# A nanobody against a RelE/ParE family toxin

A lysine projects from a helix of the target, a type II toxin-antitoxin system RelE/ParE family toxin from Devosia sp. It offers a partner both a positive charge and a hydrocarbon stem. Around it lie a short strand, several nonpolar side chains and a helical stretch rich in acidic residues.

The target sequence, which may be one domain of the protein: MRLKLSPAAKEDIYKTHEFGALAFGTRQADLYVDHLMDTLARVEQFPEAARERDEVAPPIRLWPYASHSICYRIEGDIVWVVRILHHSMDWRTEV

The starting binder, a nanobody (VHH): DVQLVESGGGLVQPGGSLRLSCAASESISSFDFMAWYRQGPGEQRELVAVIFDDGITYYADSVKGRFTISRDNAKNMVYLLMSNLRPEDTAVYYCNRDSDGPWGQGTQVTVSS

Co-folded model of the target and the binder:
């Protein structure tokens, strides 16, 4: 399996750090992103650990990470990370 | 398993520059991102910089503006250009894509007057 991030998911990482730096300081924001990258590596290794959600088409998987969900799909040998969304957002409209 | 060999570390004075290299045993073009980490004396390993396959980069705030990550997929290499080095940059530097490992031996960077 190969993990691929959409351009939107990459922007989500950048915006997550930016918000975290303003809210909690740069050191905490750096740590949050550090652990987010580790979590992405785990999703690449075990992509079927999160169940498919049928509320959208095509179905999506949500891997929880702290205050965010990693939203992804498995397409052949590719793990497509579509978005990385804060829990306050409606993921059904964002994927 | 992927083997990663870091090199280019050394002893430099504050304000100096170093270029670290990471050679991977497998093609890095199949990986969406590669990263540099560092671990200072008595500290936890921390993320320093990330580079994605489309060239988008991300930096920890402590190194932003001083460090530049790059990758050369044809040569299967990742680089970290470090400039304006400070004593707090003293650490063993590692490249990786998975914080659970496997880790290489790392390359020591020591910034001391």
């Amino acid at each position: 399996m190969r993990l691929k991030l959409s351009p939107a998911a990459k922007e989500d990482i950048y915006k997550t750090h930016e918000f975290g730096a303003l809210a909690f300081g740069t050191r905490q924001a750096d740590l949050y992103v550090d652990h987010l990258m580790d979590t992405l590596a785990r999703v690449e290794q075990f992509p079927e650990a999160a169940r498919e959600r049928d509320e959208v088409a095509p179905p999506i998987r949500l891997w929880p990470y702290a205050s965010h969900s990693i939203c992804y799909r498995i397409e052949g040998d590719i793990v497509w990370v579509v978005r990385i969304l804060h829990h306050s957002m409606d993921w059904r409209t964002e994927v | 398993d992927v083997q990663l060999v870091e090199s280019g570390g050394g002893l430099v004075q504050p304000g100096g520059s170093l270029r670290l290299s990471c050679a991977a045993s497998e093609s890095i073009s199949s990986f969406d991102f590669m990263a540099w980490y560092r671990q200072g004396p008595g500290e936890q390993r921390e993320l320093v910089a990330v580079i994605f396959d489309d060239g988008i980069t991300y930096y920890a705030d402590s190194v932003k503006g001083r460090f530049t990550i790059s990758r050369d997929n044809a040569k299967n290499m990742v680089y970290l250009l470090m400039s304006n080095l400070r004593p707090e940059d003293t650490a063993v530097y590692y490249c990786n894509r998975d914080s659970d490992g496997p880790w290489g031996q790392g390359t020591q960077v020591t910034v001391s007057s």

All structures and effects on binding described here are predicted by computation, and none has been measured in a laboratory. Residues are numbered sequentially along each chain, without an antibody numbering scheme.

The lysine is the target's Lys10, which in the starting complex meets Phe52, Asp53 and Asp54 of the binder's CDR2 loop. CDR1 reaches the target's Lys4, Leu5, Lys10 and Met37, while CDR3 lies along its Asp38, Ala41 and Glu44. The binder's framework touches the target at Thr26, Asp30 and Asp34. Each step makes one edit to the running best, which is initially the starting binder.

## CDR3 and the acidic helix

The first step, Asp100Tyr, is predicted to leave binding about the same. The binder's aspartate only grazes the target's Arg42, whereas the tyrosine rests against both Asp38 and Arg42. Elsewhere, the binder's Tyr58 loses its hydrogen bond to the target's His17. Gain and loss may cancel, and the edit is not kept.

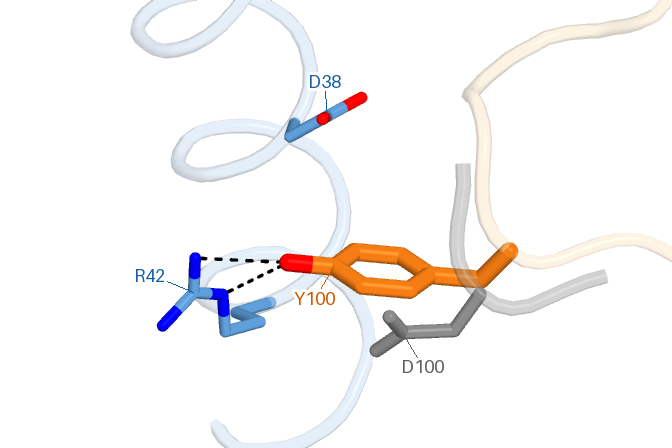
Asp100Tyr, with the old side chain in gray, the new one in orange and the target's Asp38 and Arg42 in blue. Dashes in these pictures mark polar contacts in a single prediction; some don't hold up in repeat predictions, and the text doesn't count them.

Ser99Leu is predicted to be very harmful. The binder's serine forms a hydrogen bond with the target's Asp38, and with leucine in its place the complex cannot be modelled reliably. A likely reason is that leucine brings nonpolar bulk up to a carboxylate while offering it no hydrogen bond. Serine stays.

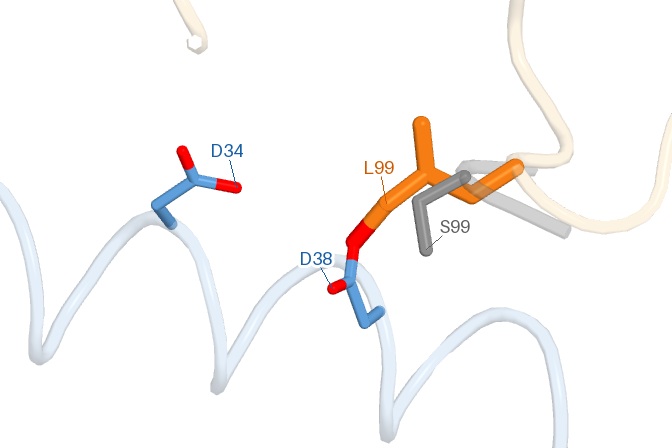
Ser99Leu beside the target's Asp34 and Asp38.

Ser99Thr is predicted to impair binding, though less severely than leucine. Threonine retains a hydroxyl that could in principle reach the target's Asp38, yet no dependable binding geometry emerges. Its extra methyl group may crowd the site or turn the hydroxyl away, suggesting that size matters here along with polarity. The running best is unchanged.

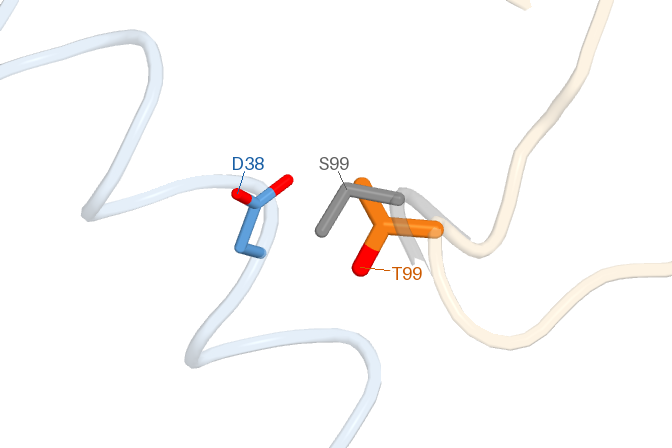
Ser99Thr beside the target's Asp38.

With Arg97Ile, binding is predicted to be greatly impaired. The binder's arginine forms a salt bridge with the target's Glu44, which the shorter, uncharged isoleucine cannot reproduce. The placement of the edited binder is uncertain, so blaming the lost charge pair is an inference. The edit is dropped.

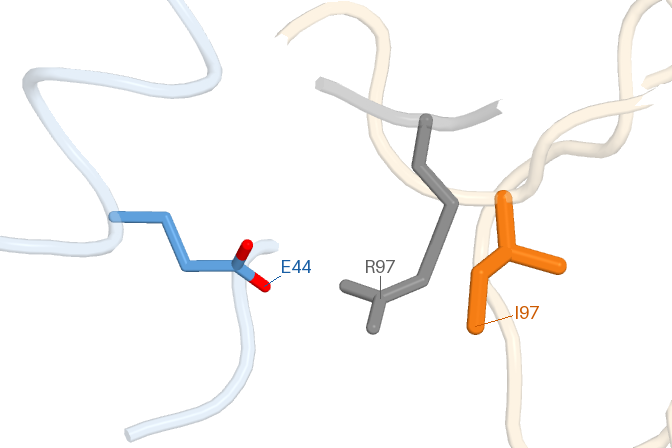
Arg97Ile and the target's Glu44.

Arg97Val is also predicted to be very harmful, and arginine remains. Valine is smaller still, has nothing to offer the target's Glu44, and again leaves the binder without a trustworthy position. Together, these edits suggest that a branched hydrocarbon is a poor substitute for the reach and charge of arginine.

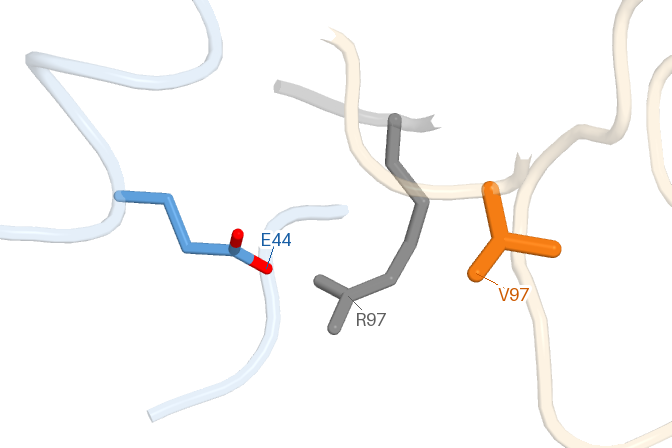
Arg97Val and the target's Glu44.

## CDR1 and CDR3 around the target's Met37 and Ala41

Phe33Tyr is predicted to improve binding and gives a new running best. Both rings lie against the target's Met37, so the direct contact does not explain the gain. The differences appear elsewhere: the binder's Asp98 acquires a salt bridge with the target's Arg42, while the binder's Tyr58 loses its hydrogen bond to the target's His17. The added hydroxyl may subtly change how the loops sit while the ring continues to cover the methionine.

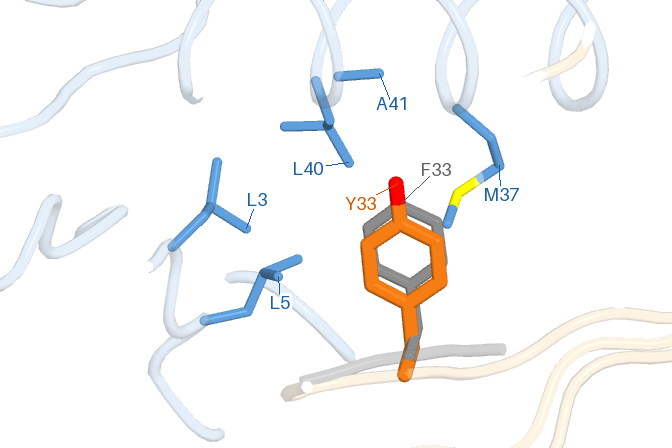
Phe33Tyr among the target's Leu3, Leu5, Met37, Leu40 and Ala41.

Asp100Tyr, now made on the binder carrying Tyr33, is predicted to be helpful and is carried forward. In this setting the aspartate has a salt bridge with the target's Arg42, and the tyrosine replaces it by spreading over Asp38, Ala41 and Arg42. The binder's Ser99 gains a backbone hydrogen bond to the target's Asp38, while the binder's Asp98 gives up its own bridge to Arg42.

A broad, neutral ring may suit this mostly acidic helix better than another carboxylate does. Since the same edit makes no clear difference on the starting binder, its predicted value depends on the rest of the sequence.

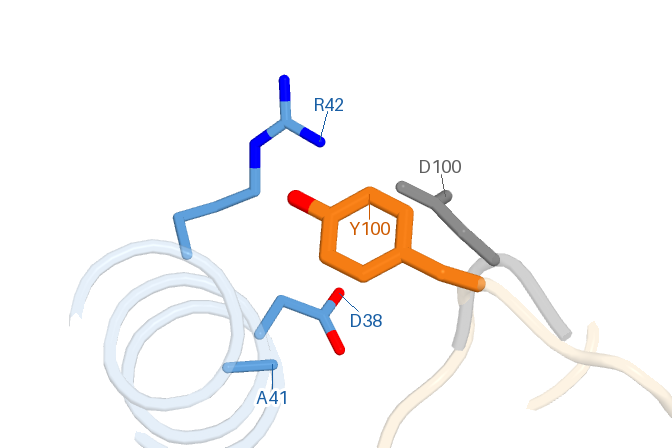
Asp100Tyr with the target's Asp38, Ala41 and Arg42.

The next edit, Asp98Pro, is predicted to improve binding and joins the running best. The binder's aspartate touches the target's Ala41 but sits close to the like charge of Asp38. Proline keeps the alanine contact and removes that repulsion, and its ring may also steady the loop by restricting the backbone.

The effects extend across the interface. The binder's Tyr58 now reaches the target's Ile13 and Tyr14, and the binder's Ser62 gains a backbone hydrogen bond to the target's Asp30. In exchange, the binder's Tyr33 loses a contact with the target's Leu5, and the binder's Ser99 no longer hydrogen-bonds to Asp38. That serine interaction therefore seems dispensable, at least with proline next door.

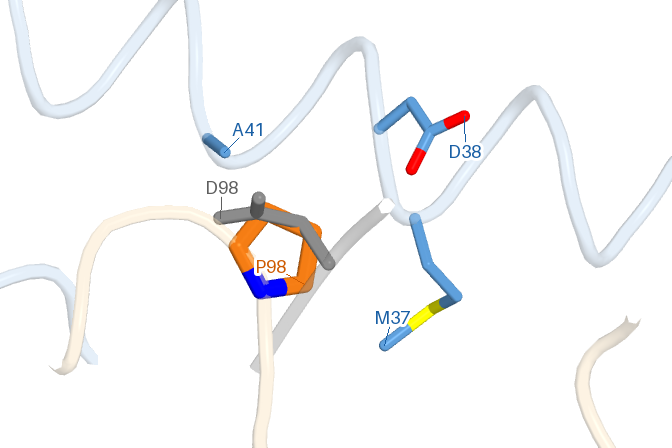
Asp98Pro with the target's Met37, Asp38 and Ala41.

Tyr33Arg is predicted to be harmless but brings no advantage, so tyrosine stays. Where the ring leans on the target's Met37, arginine forms a hydrogen bond to that residue's backbone. The binder's Ser99 also recovers its hydrogen bond to the target's Asp38. Against this, the binder's Ser30 loses its backbone hydrogen bond to the target's Arg2. The binder's Asp32 loses its contact with the target's Lys4 and its hydrogen bond to the Leu5 backbone, and comes near the like charge of Glu44. Gains along the helix appear to be paid for along the strand.

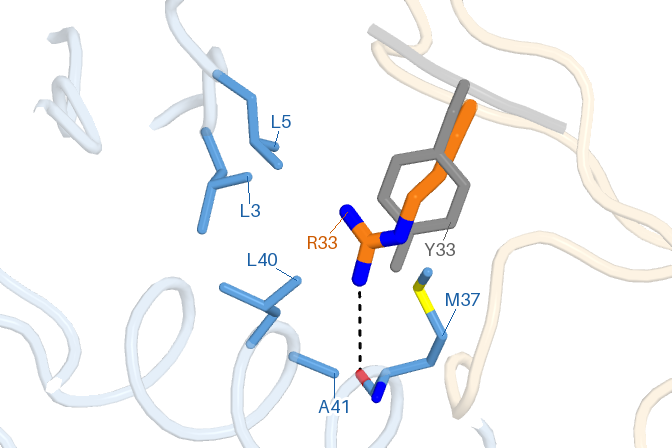
Tyr33Arg among the target's Leu3, Leu5, Met37, Leu40 and Ala41.

## CDR2 and the helix bearing the target's Lys10

Asp53Glu is predicted to have little effect and is not adopted. The binder's aspartate forms salt bridges with the target's Lys4 and Lys10, whereas the longer glutamate merely brushes Lys4. The contacts do not explain why this costs so little. Perhaps a negative charge near the lysines remains useful even without close pairing.

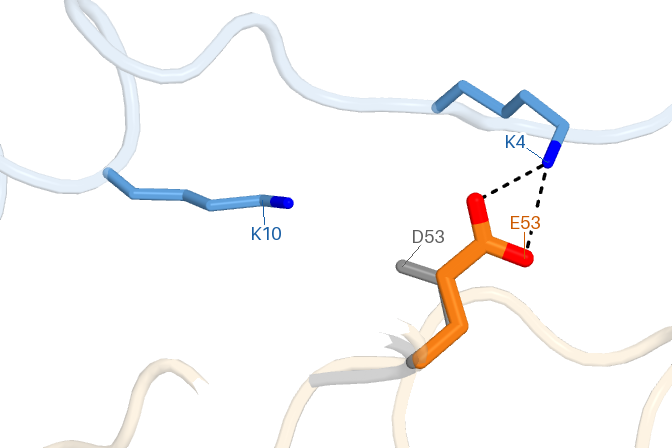
Asp53Glu with the target's Lys4 and Lys10.

Phe52Asp is predicted to impair binding severely. The binder's phenylalanine lies against the target's Leu5 and Lys10, and its replacement yields no reliable model of the complex. Although a carboxylate could attract the lysine, it cannot cover a leucine or the lysine's hydrocarbon stem as a ring does. That lost surface is a plausible cause, and the edit is discarded.

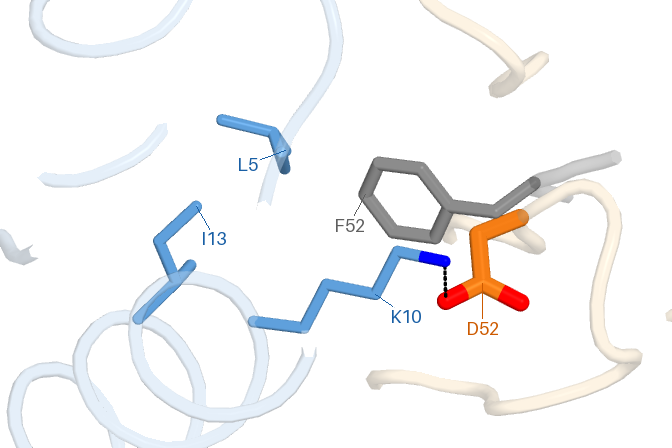
Phe52Asp with the target's Leu5, Lys10 and Ile13.

For Phe52Leu, too, the prediction is a large impairment. Leucine preserves nonpolar character next to the target's Leu5 and Lys10, but the binder again cannot be placed with confidence. Hydrophobicity alone seems insufficient, which points to the size or flat shape of the aromatic ring. Phenylalanine is retained.

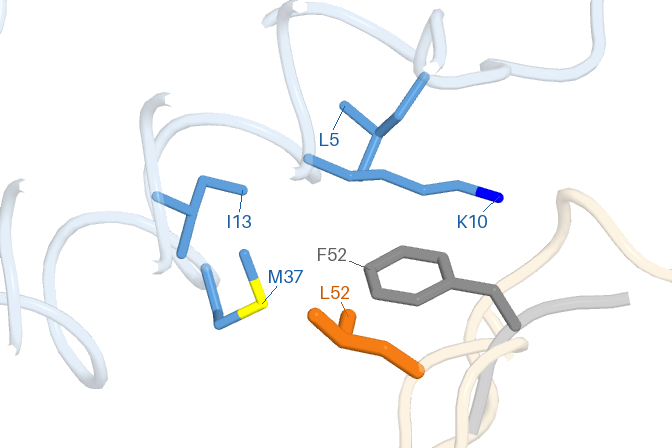
Phe52Leu with the target's Leu5, Lys10, Ile13 and Met37.

Asp54Thr is predicted to be strongly harmful and is set aside. The binder's aspartate pairs with the charge of the target's Lys10, and with threonine the bound arrangement becomes uncertain. A neutral hydroxyl probably cannot stand in for that salt bridge.

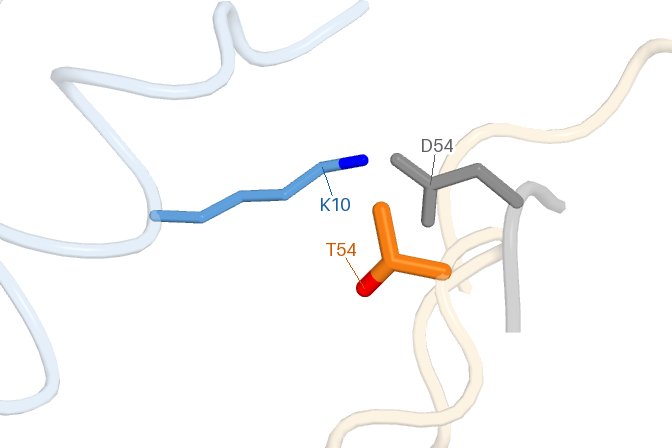
Asp54Thr and the target's Lys10.

Tyr58Asp is predicted to impair binding by a wide margin, so tyrosine remains. The binder's ring spans the target's Ile13, Tyr14, His17 and Val33. Aspartate still touches Tyr14 and His17, even forming a hydrogen bond to the histidine, but no longer reaches the nonpolar Ile13 and Val33.

Other contacts rearrange. The binder's Leu47, Phe52 and Tyr100 pick up the target's Val33, Ile13 and Arg2, respectively. Meanwhile, the binder's Ser30 and Asp32 lose their hydrogen bonds to the strand, and its Val50 leaves the target's Met37. The new contacts apparently fail to make up for the broad ring and the fit it supports.

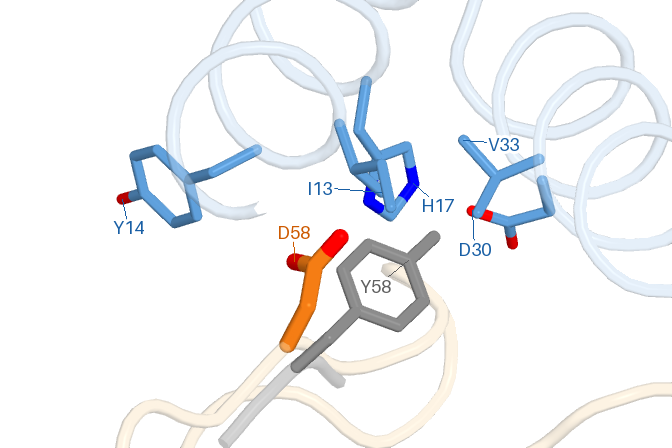
Tyr58Asp among the target's Ile13, Tyr14, His17, Asp30 and Val33.

Asp54Trp is predicted to be very harmful. It removes the salt bridge to the target's Lys10, and no credible binding arrangement results. Aromatic rings can interact favorably with lysine, but here the indole seems unable to replace the charge, and its bulk may add to the difficulty. The running best keeps aspartate.

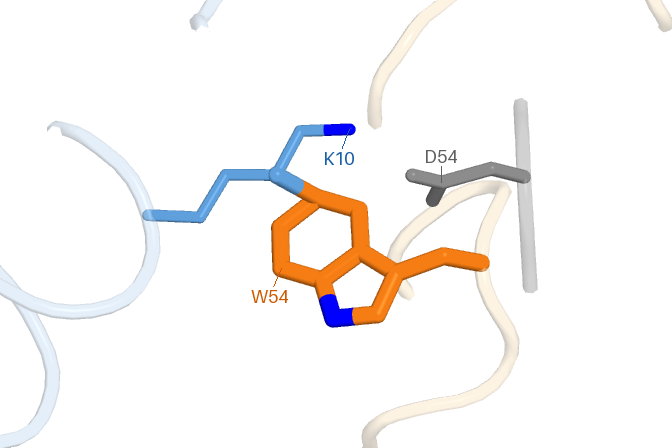
Asp54Trp and the target's Lys10.

Asp54Pro is likewise predicted to impair binding greatly and is not kept. In place of the salt bridge to the target's Lys10, proline makes no consistent contact. The binder also loses the bridge from its Asp53 to the target's Lys4, the hydrogen bond from its Ser30 to Arg2, and the contact of its Val50 with Met37. It gains a contact from its Phe52 to the target's Met37 and a hydrogen bond from its Tyr58 to Asp30. Proline may distort the loop, but the simplest explanation covering threonine, tryptophan and proline is the missing negative charge.

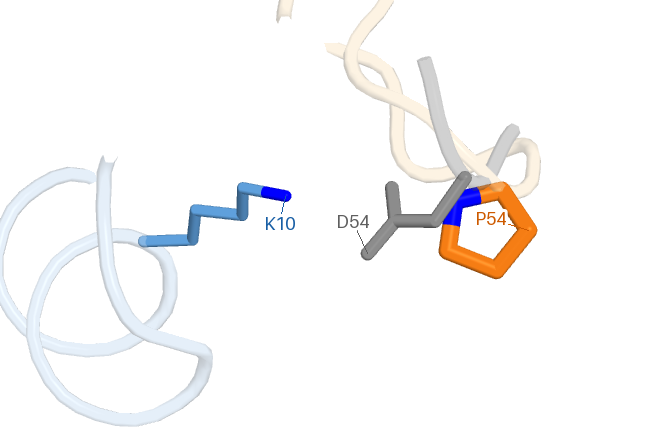
Asp54Pro and the target's Lys10.

## The interface as a whole

The best design overall carries Phe33Tyr, Asp98Pro and Asp100Tyr. Together these edits are predicted to improve binding greatly over the start, and the interface is modelled with confidence.

Its sequence: DVQLVESGGGLVQPGGSLRLSCAASESISSFDYMAWYRQGPGEQRELVAVIFDDGITYYADSVKGRFTISRDNAKNMVYLLMSNLRPEDTAVYYCNRPSYGPWGQGTQVTVSS

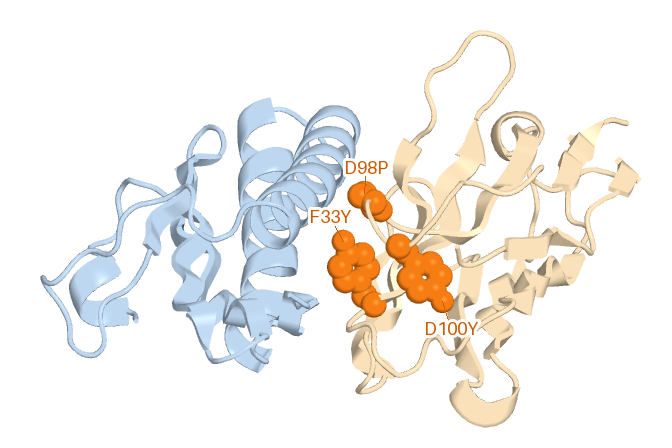
The final complex, with the target in pale blue, the binder in pale orange and the side chains changed by Phe33Tyr, Asp98Pro and Asp100Tyr as orange spheres.

Around the target's Lys10, the predictions favor negative charge combined with aromatic surface. The binder's Asp54 supplies the charge, supported by either aspartate or glutamate at position 53. Its Phe52 covers the target's Leu5 and Lys10, and its Tyr58 covers Ile13, Tyr14, His17 and Val33. Hydrogen bonds from CDR1 to the strand, and from the framework to the target's Asp30 and Asp34, accompany these contacts, though no step tests them directly.

Along the acidic helix, the predictions favor arginine at binder position 97, facing the target's Glu44, followed by proline at 98 and a small serine at 99. Position 33, beside the target's Met37, does better with tyrosine than phenylalanine and about as well with arginine. Tyrosine at 100 is favored once Tyr33 is present, although it is not among the main contacts of the final model.

The predictions argue against removing the charge at binder positions 54 or 97, trading the rings at 52 or 58 for smaller side chains, enlarging Ser99, or leaving a carboxylate at 98 beside the target's Asp38.